Student: The target is a DsrE family protein from Alphaproteobacteria: MHPAQDLANLPDPSLRYRVAFEITRAANDTGQVNPALDRVARFINLLGAAGVRPDPGDIVVVMHGPATPSILRDAAYETRFHQANPNSGLIAKLQQAGVAIHVCSFALANQRIERDEVAKGVTIDLAAMVTLANLQLKGWALIL
The starting minibinder is: SHDFPGPVVGEKKREDYTLYYGKNEDVYVFDEDGNEVQKLILHYDKEDAEFIVDLFIERKKKQ

Here is the predicted structure of the unmutated complex.
Amino acid sequence: MHPAQDLANLPDPSLRYRVAFEITRAANDTGQVNPALDRVARFINLLGAAGVRPDPGDIVVVMHGPATPSILRDAAYETRFHQANPNSGLIAKLQQAGVAIHVCSFALANQRIERDEVAKGVTIDLAAMVTLANLQLKGWALIL
Amino acid sequence: SHDFPGPVVGEKKREDYTLYYGKNEDVYVFDEDGNEVQKLILHYDKEDAEFIVDLFIERKKKQ
Repeated sequence: MHPAQDLANLPDPSLRYRVAFEITRAANDTGQVNPALDRVARFINLLGAAGVRPDPGDIVVVMHGPATPSILRDAAYETRFHQANPNSGLIAKLQQAGVAIHVCSFALANQRIERDEVAKGVTIDLAAMVTLANLQLKGWALIL
Repeated sequence: SHDFPGPVVGEKKREDYTLYYGKNEDVYVFDEDGNEVQKLILHYDKEDAEFIVDLFIERKKKQ
């Protein structure tokens, strides 16, 4: 039984939650939603339970490493893995909730992904390390 | 009830609230007056979703 009462460190409505999620690990199966993306939705739902609603762009996802295919558009994912991208619905819902999703251009190059193969609305950054440094220097917290 | 948020594949009561599990995998939370008071973004673990709703309910009790 997981009780909801008497827990410490609840979401704090006095804080402005500016948070960056660095996502590098792939799901164990190419047909599975990436659990790291699901964690972002969980975080937003947890904040919402406390009445905390981040502004658009306050929650940032930075994709690189083996996780990079998670942000392919369906046609490109189908070509590589013979199935539609299982993450497409979640990505759209996260973007509708105001999450800014970014991908590292070096990760795209390393995996031979063209710009037009990236899901709509995902921002292509110079480098994840620069994005993460910039965000942290501007006051974003980092969740791995 | 007449205030369904769309196709529903499951329903569960939690105190004065009702959770509707949408076919789109979102979870909609309604109060006893039929108002949607919370919506959870796609969450594959129902037990986590229900726990998050319990946090919401606990907060309302403290207001």
How does it sit?

Tutor: All structures and outcomes here are computed, not measured. The binder's helix lays F51, L55 and E58 against the target's N-terminal loop, and I52, F56 and R59 along the target helix spanning N45 to A50. Binder L40 and I41 also meet target N45, while binder D26 and D48 form salt bridges with target K93 and R42, respectively.

Student: Binder R59 hydrogen-bonds to target A49's backbone and rests against target A50. Might R to Q at position 59 be expected to bind more poorly?

Tutor: No; predicted binding is similar. Glutamine only grazes target L10, A49 and A50, suggesting the hydrogen bond is dispensable. The start remains the working design.

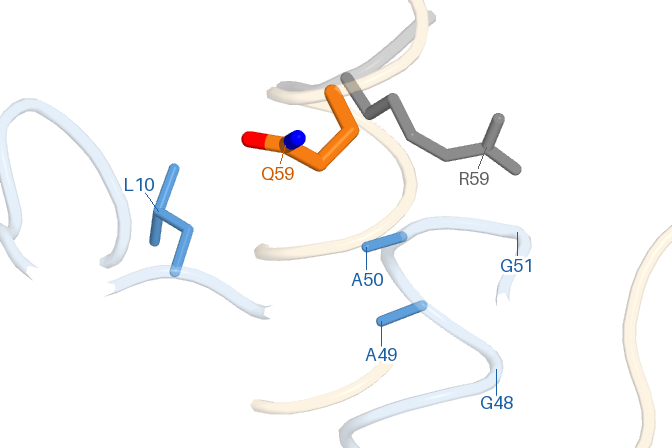
R to Q at position 59, with the old side chain gray, the new orange, and target residues including L10, A49 and A50 blue. Dashes in these pictures mark polar contacts in a single prediction; the discussion ignores those that don't recur across predictions.

Student: Binder H43 brushes target D38, and binder I52 lies against target N45 and L46. How's binding affected by H to T at position 43 with I to Y at position 52?

Tutor: Negatively, in the prediction. This mutant has no reliable pose. Tyrosine may crowd the target helix, but either edit could be responsible.

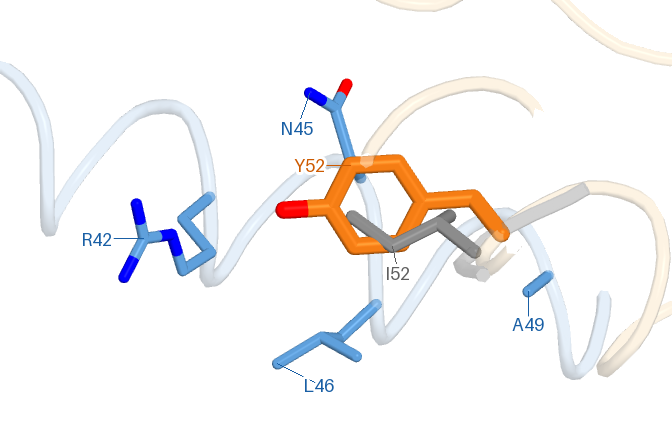
I to Y at position 52, near target N45 and L46.

Student: At that same contact, does I to L at position 52 make the binder less effective?

Tutor: Yes, it is predicted to be less effective, with no dependable pose. Leucine is similarly hydrophobic, so isoleucine's shape probably matters.

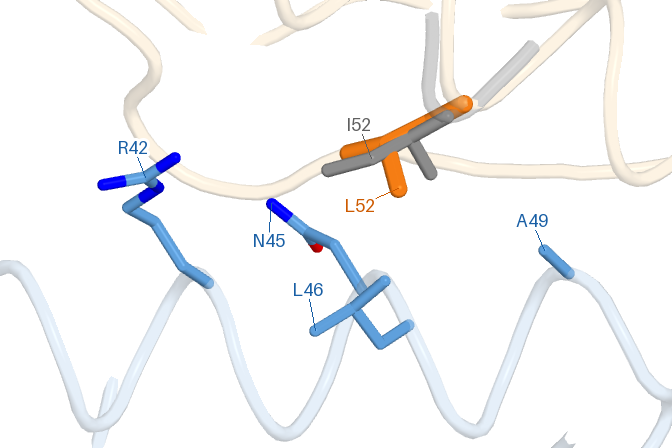
I to L at position 52, near target N45 and L46.

Student: Classify the effect on binding of H to Y at position 43, beside target D38.

Tutor: Essentially unchanged, as modelled. Tyrosine finds no lasting contact, and histidine apparently has little to lose here.

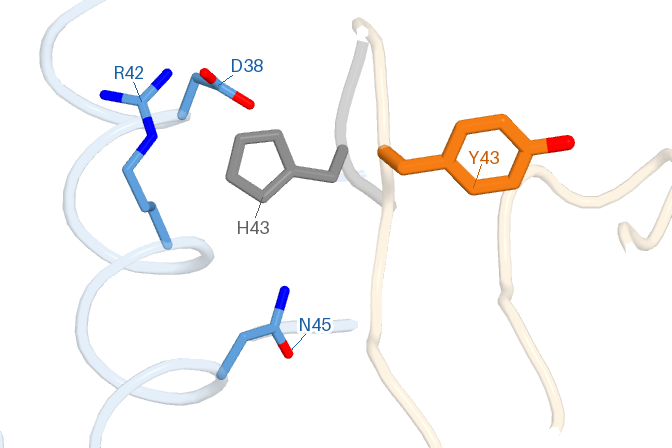
H to Y at position 43, near target D38, R42 and N45.

Student: What is expected from I to D at position 52, over target N45 and L46?

Tutor: Probably diminished binding. No convincing pose is predicted, perhaps because burying a charge against target L46 is costly.

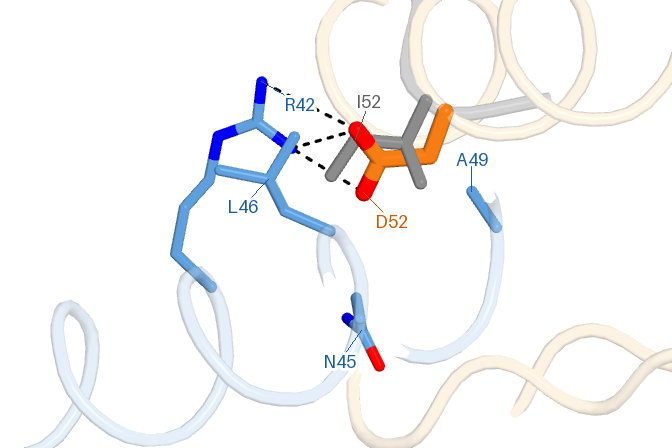
I to D at position 52, near target N45 and L46.

Student: Binder F51 rests on target H2, A4 and L7. Up, down, or flat: binding after F to E at position 51?

Tutor: Down, by prediction, and the pose is uncertain. Glutamate presumably cannot replace the ring's broad nonpolar surface.

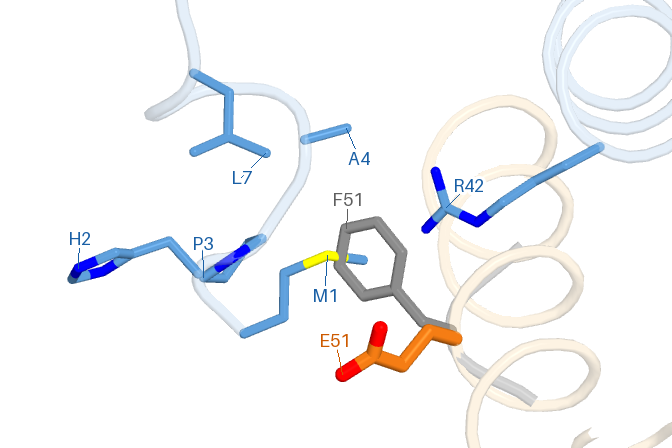
F to E at position 51, near target H2, A4 and L7.

Student: Binder L42 skims target D38 and A41. Might L to N at position 42 weaken binding?

Tutor: No; better binding is expected. Asparagine meets target L90 and hydrogen-bonds to target K93, so its amide seems to find a partner that leucine cannot use. This becomes the working design.

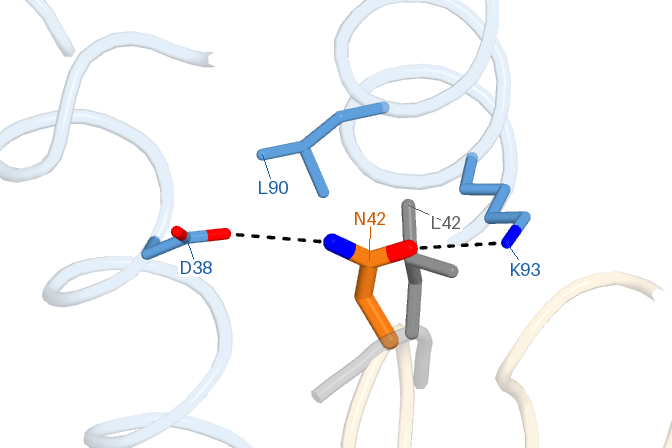
L to N at position 42, near target D38, L90 and K93.

Student: Binder H43 now hydrogen-bonds to target N45. How's binding affected by H to Q at position 43?

Tutor: Positively, as computed. Glutamine bonds to both target R42 and N45. Binder Q38 gains a hydrogen bond to target N45's backbone and binder Y44 one to target D38, though binder I52 leaves target L46. The wider polar network probably helps, and the edit is kept.

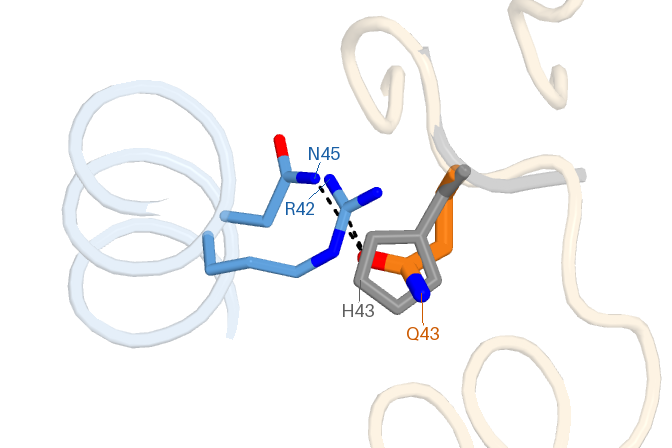
H to Q at position 43, near target R42 and N45.

Student: Binder I52 still leans on target N45. Does I to S at position 52 make the binder less effective?

Tutor: Yes, in the prediction. Serine hardly reaches target A49, binder F56 loses that residue, and binder Q38 loses its bond. Serine is probably too small to support its neighbours.

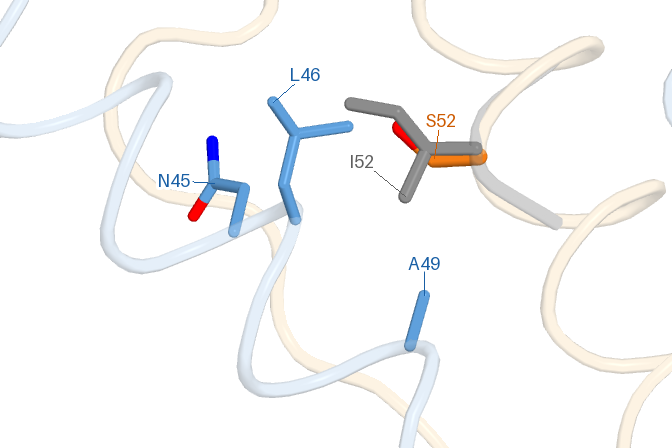
I to S at position 52, near target N45, L46 and A49.

Student: Binder D26 pairs with target K93, and binder E47 grazes target M1. Classify D to E at position 26 with E to D at position 47.

Tutor: Predicted binding is greatly decreased. Binder D47 still grazes target M1, but E26 scarcely meets target K93, which pairs with binder E25 and loses binder I41 and N42. Binder Q38's bond also goes. The disturbance around the lysine looks the likelier cause.

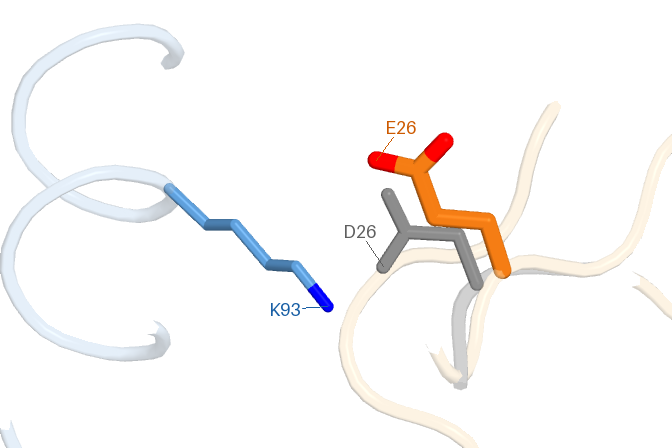
D to E at position 26, near target K93.

Student: Binder Q38 bonds to target N45's backbone. What is expected from Q to M at position 38?

Tutor: Probably unchanged binding, by prediction. Methionine settles on target A49 and binder F51 gains target P3, perhaps offsetting the lost bond. The working design keeps glutamine.

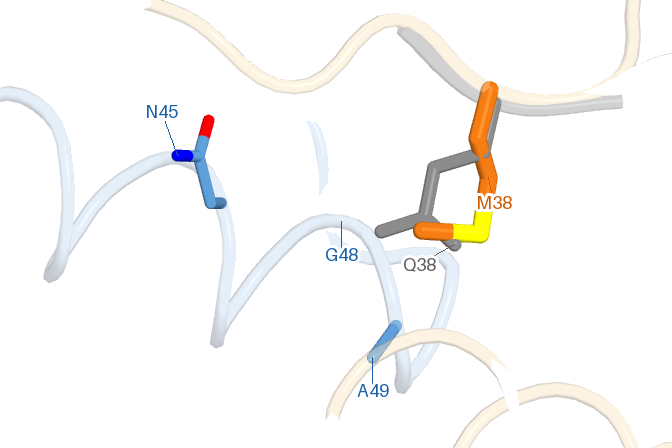
Q to M at position 38, near target N45, G48 and A49.

Student: Up, down, or flat: binding after D to E at position 26 alone, at the salt bridge to target K93?

Tutor: Sharply down, as modelled. Binder E26 touches the lysine, but the bridge again shifts to binder E25, with the same losses at binder Q38, I41 and N42. One extra methylene apparently upsets the arrangement, without any edit at position 47.

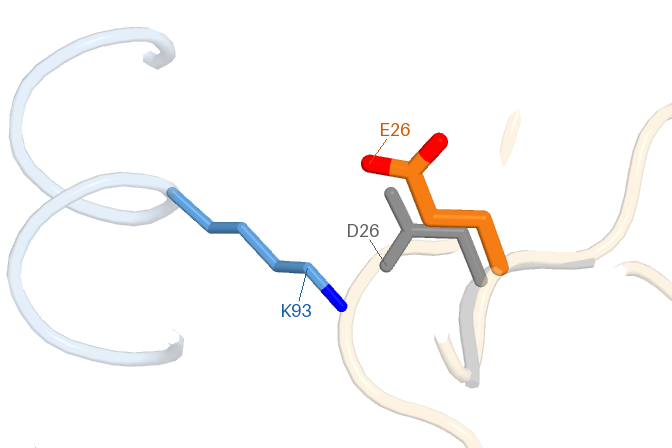
D to E at position 26, beside target K93.

Student: Binder Q43 bonds to target R42 and N45. Might Q to Y at position 43 bind more poorly?

Tutor: Yes, poorer binding is expected. Tyrosine keeps the bond to target R42, but target N45 loses its bonds from binder positions 38 and 43. Tyrosine probably costs more here than in the starting design because there is now a network to disrupt.

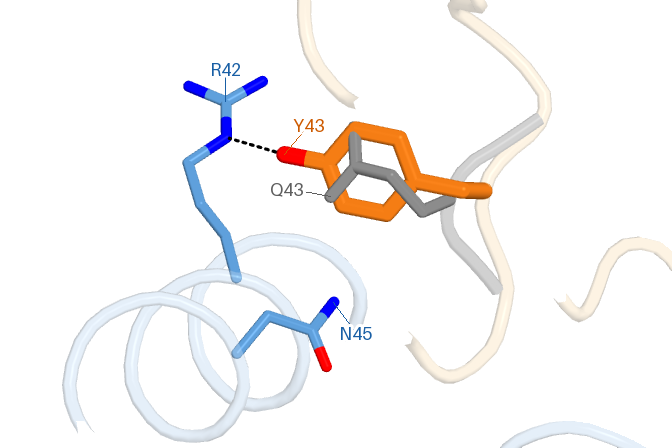
Q to Y at position 43, near target R42 and N45.

Student: How's binding affected by Q to D at position 43, facing those same partners?

Tutor: Very negatively, in the prediction. Aspartate makes neither bond and only brushes target N45. Its charge might suit target R42, but it seems too short.

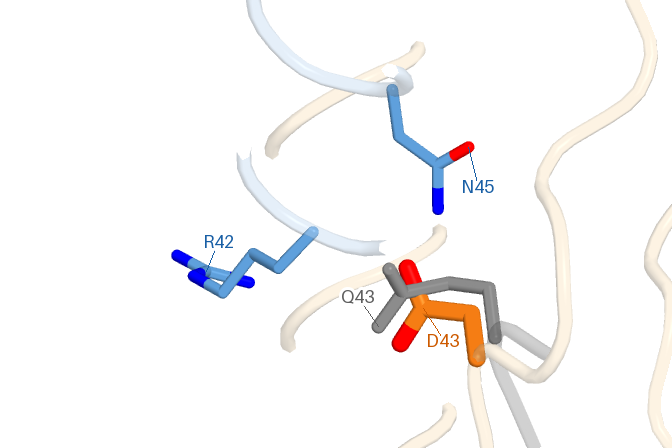
Q to D at position 43, near target R42 and N45.

Student: Binder N24 has a backbone hydrogen bond with target K93, and binder F51 now covers target M1, H2 and A4. Does N to Q at position 24 with F to Y at position 51 make the binder less effective?

Tutor: Yes, far less, as computed. Position 24 keeps its bond, but tyrosine trades those contacts for target P3, and binder Q43 loses its bond to target N45. The hydroxyl may displace the ring, though neither edit is tested alone.

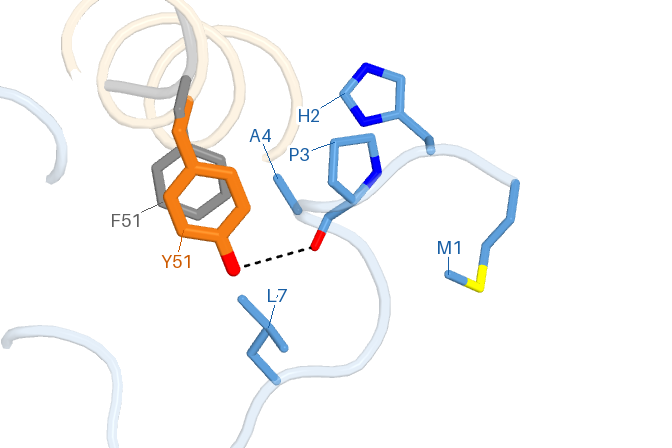
F to Y at position 51, near target M1, H2, P3 and A4.

Student: Binder Q38 bonds to target N45's backbone, and binder R59 touches target A50. Classify Q to L at position 38 with R to D at position 59.

Tutor: Predicted binding is increased. Leucine lies against target G48, while aspartate keeps the contact with target A50. Glycine may leave room for a nonpolar side chain, but the contacts don't settle which edit helps. Both enter the working design.

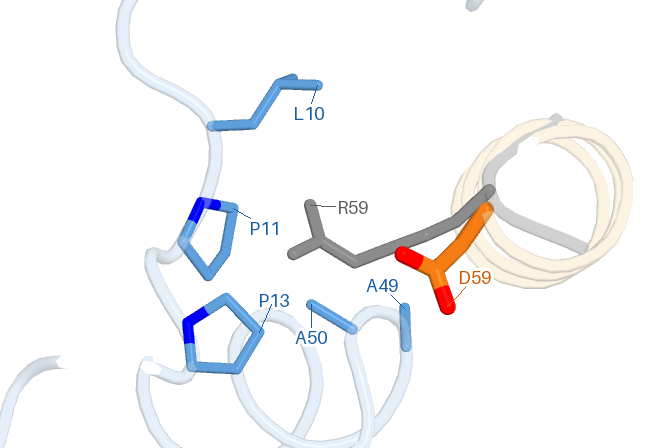
R to D at position 59, near target L10, A49 and A50.

Student: Binder Q43 bonds to target N45, and binder K62 skims target L10. What is expected from Q to Y at position 43 with K to Y at position 62?

Tutor: Much diminished binding is predicted. Neither tyrosine holds a contact, and target K93 loses its packing with binder D26 and I41 and its bond to binder N42. Losing glutamine probably contributes; position 62's share is unclear.

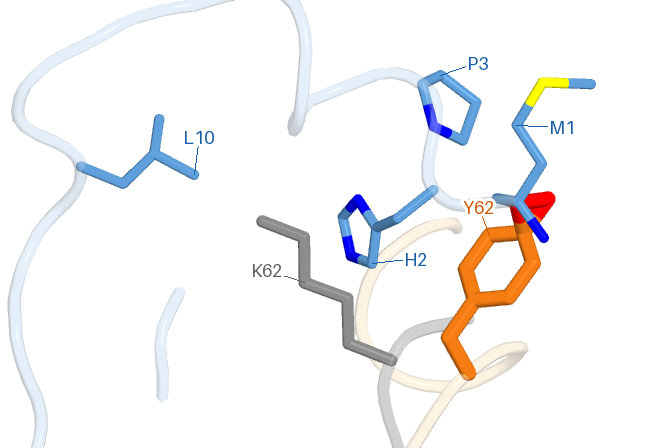
K to Y at position 62, near target M1, H2, P3 and L10.

Student: Which design comes out best?

Tutor: The one with Q to L at position 38, L to N at position 42, H to Q at position 43 and R to D at position 59. It has a confidently modelled interface and far better predicted binding than the start: SHDFPGPVVGEKKREDYTLYYGKNEDVYVFDEDGNEVLKLINQYDKEDAEFIVDLFIEDKKKQ

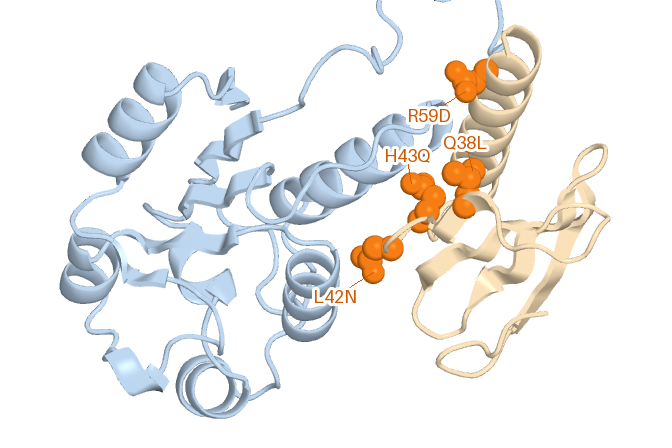
The final complex, with the target pale blue, the binder pale orange and the changed side chains as orange spheres.

Student: What does this target want from a binder?

Tutor: Around target K93, the predictions favor a short acid at binder position 26, asparagine at 42 and packing from I41. Along the target helix, they favor binder glutamine at 43 and isoleucine at 52, both meeting target N45, plus leucine at 38 together with aspartate at 59. Against the target's N-terminal loop, they favor phenylalanine at 51. Binder D48's salt bridge to target R42 persists, though no mutant tests it.

They argue against lengthening binder D26, replacing Q43 with tyrosine or aspartate, putting glutamate at 51, or swapping I52 for leucine, serine or aspartate. Tyrosine at 51, 52 or 62 is suspect, but appears only in double mutants.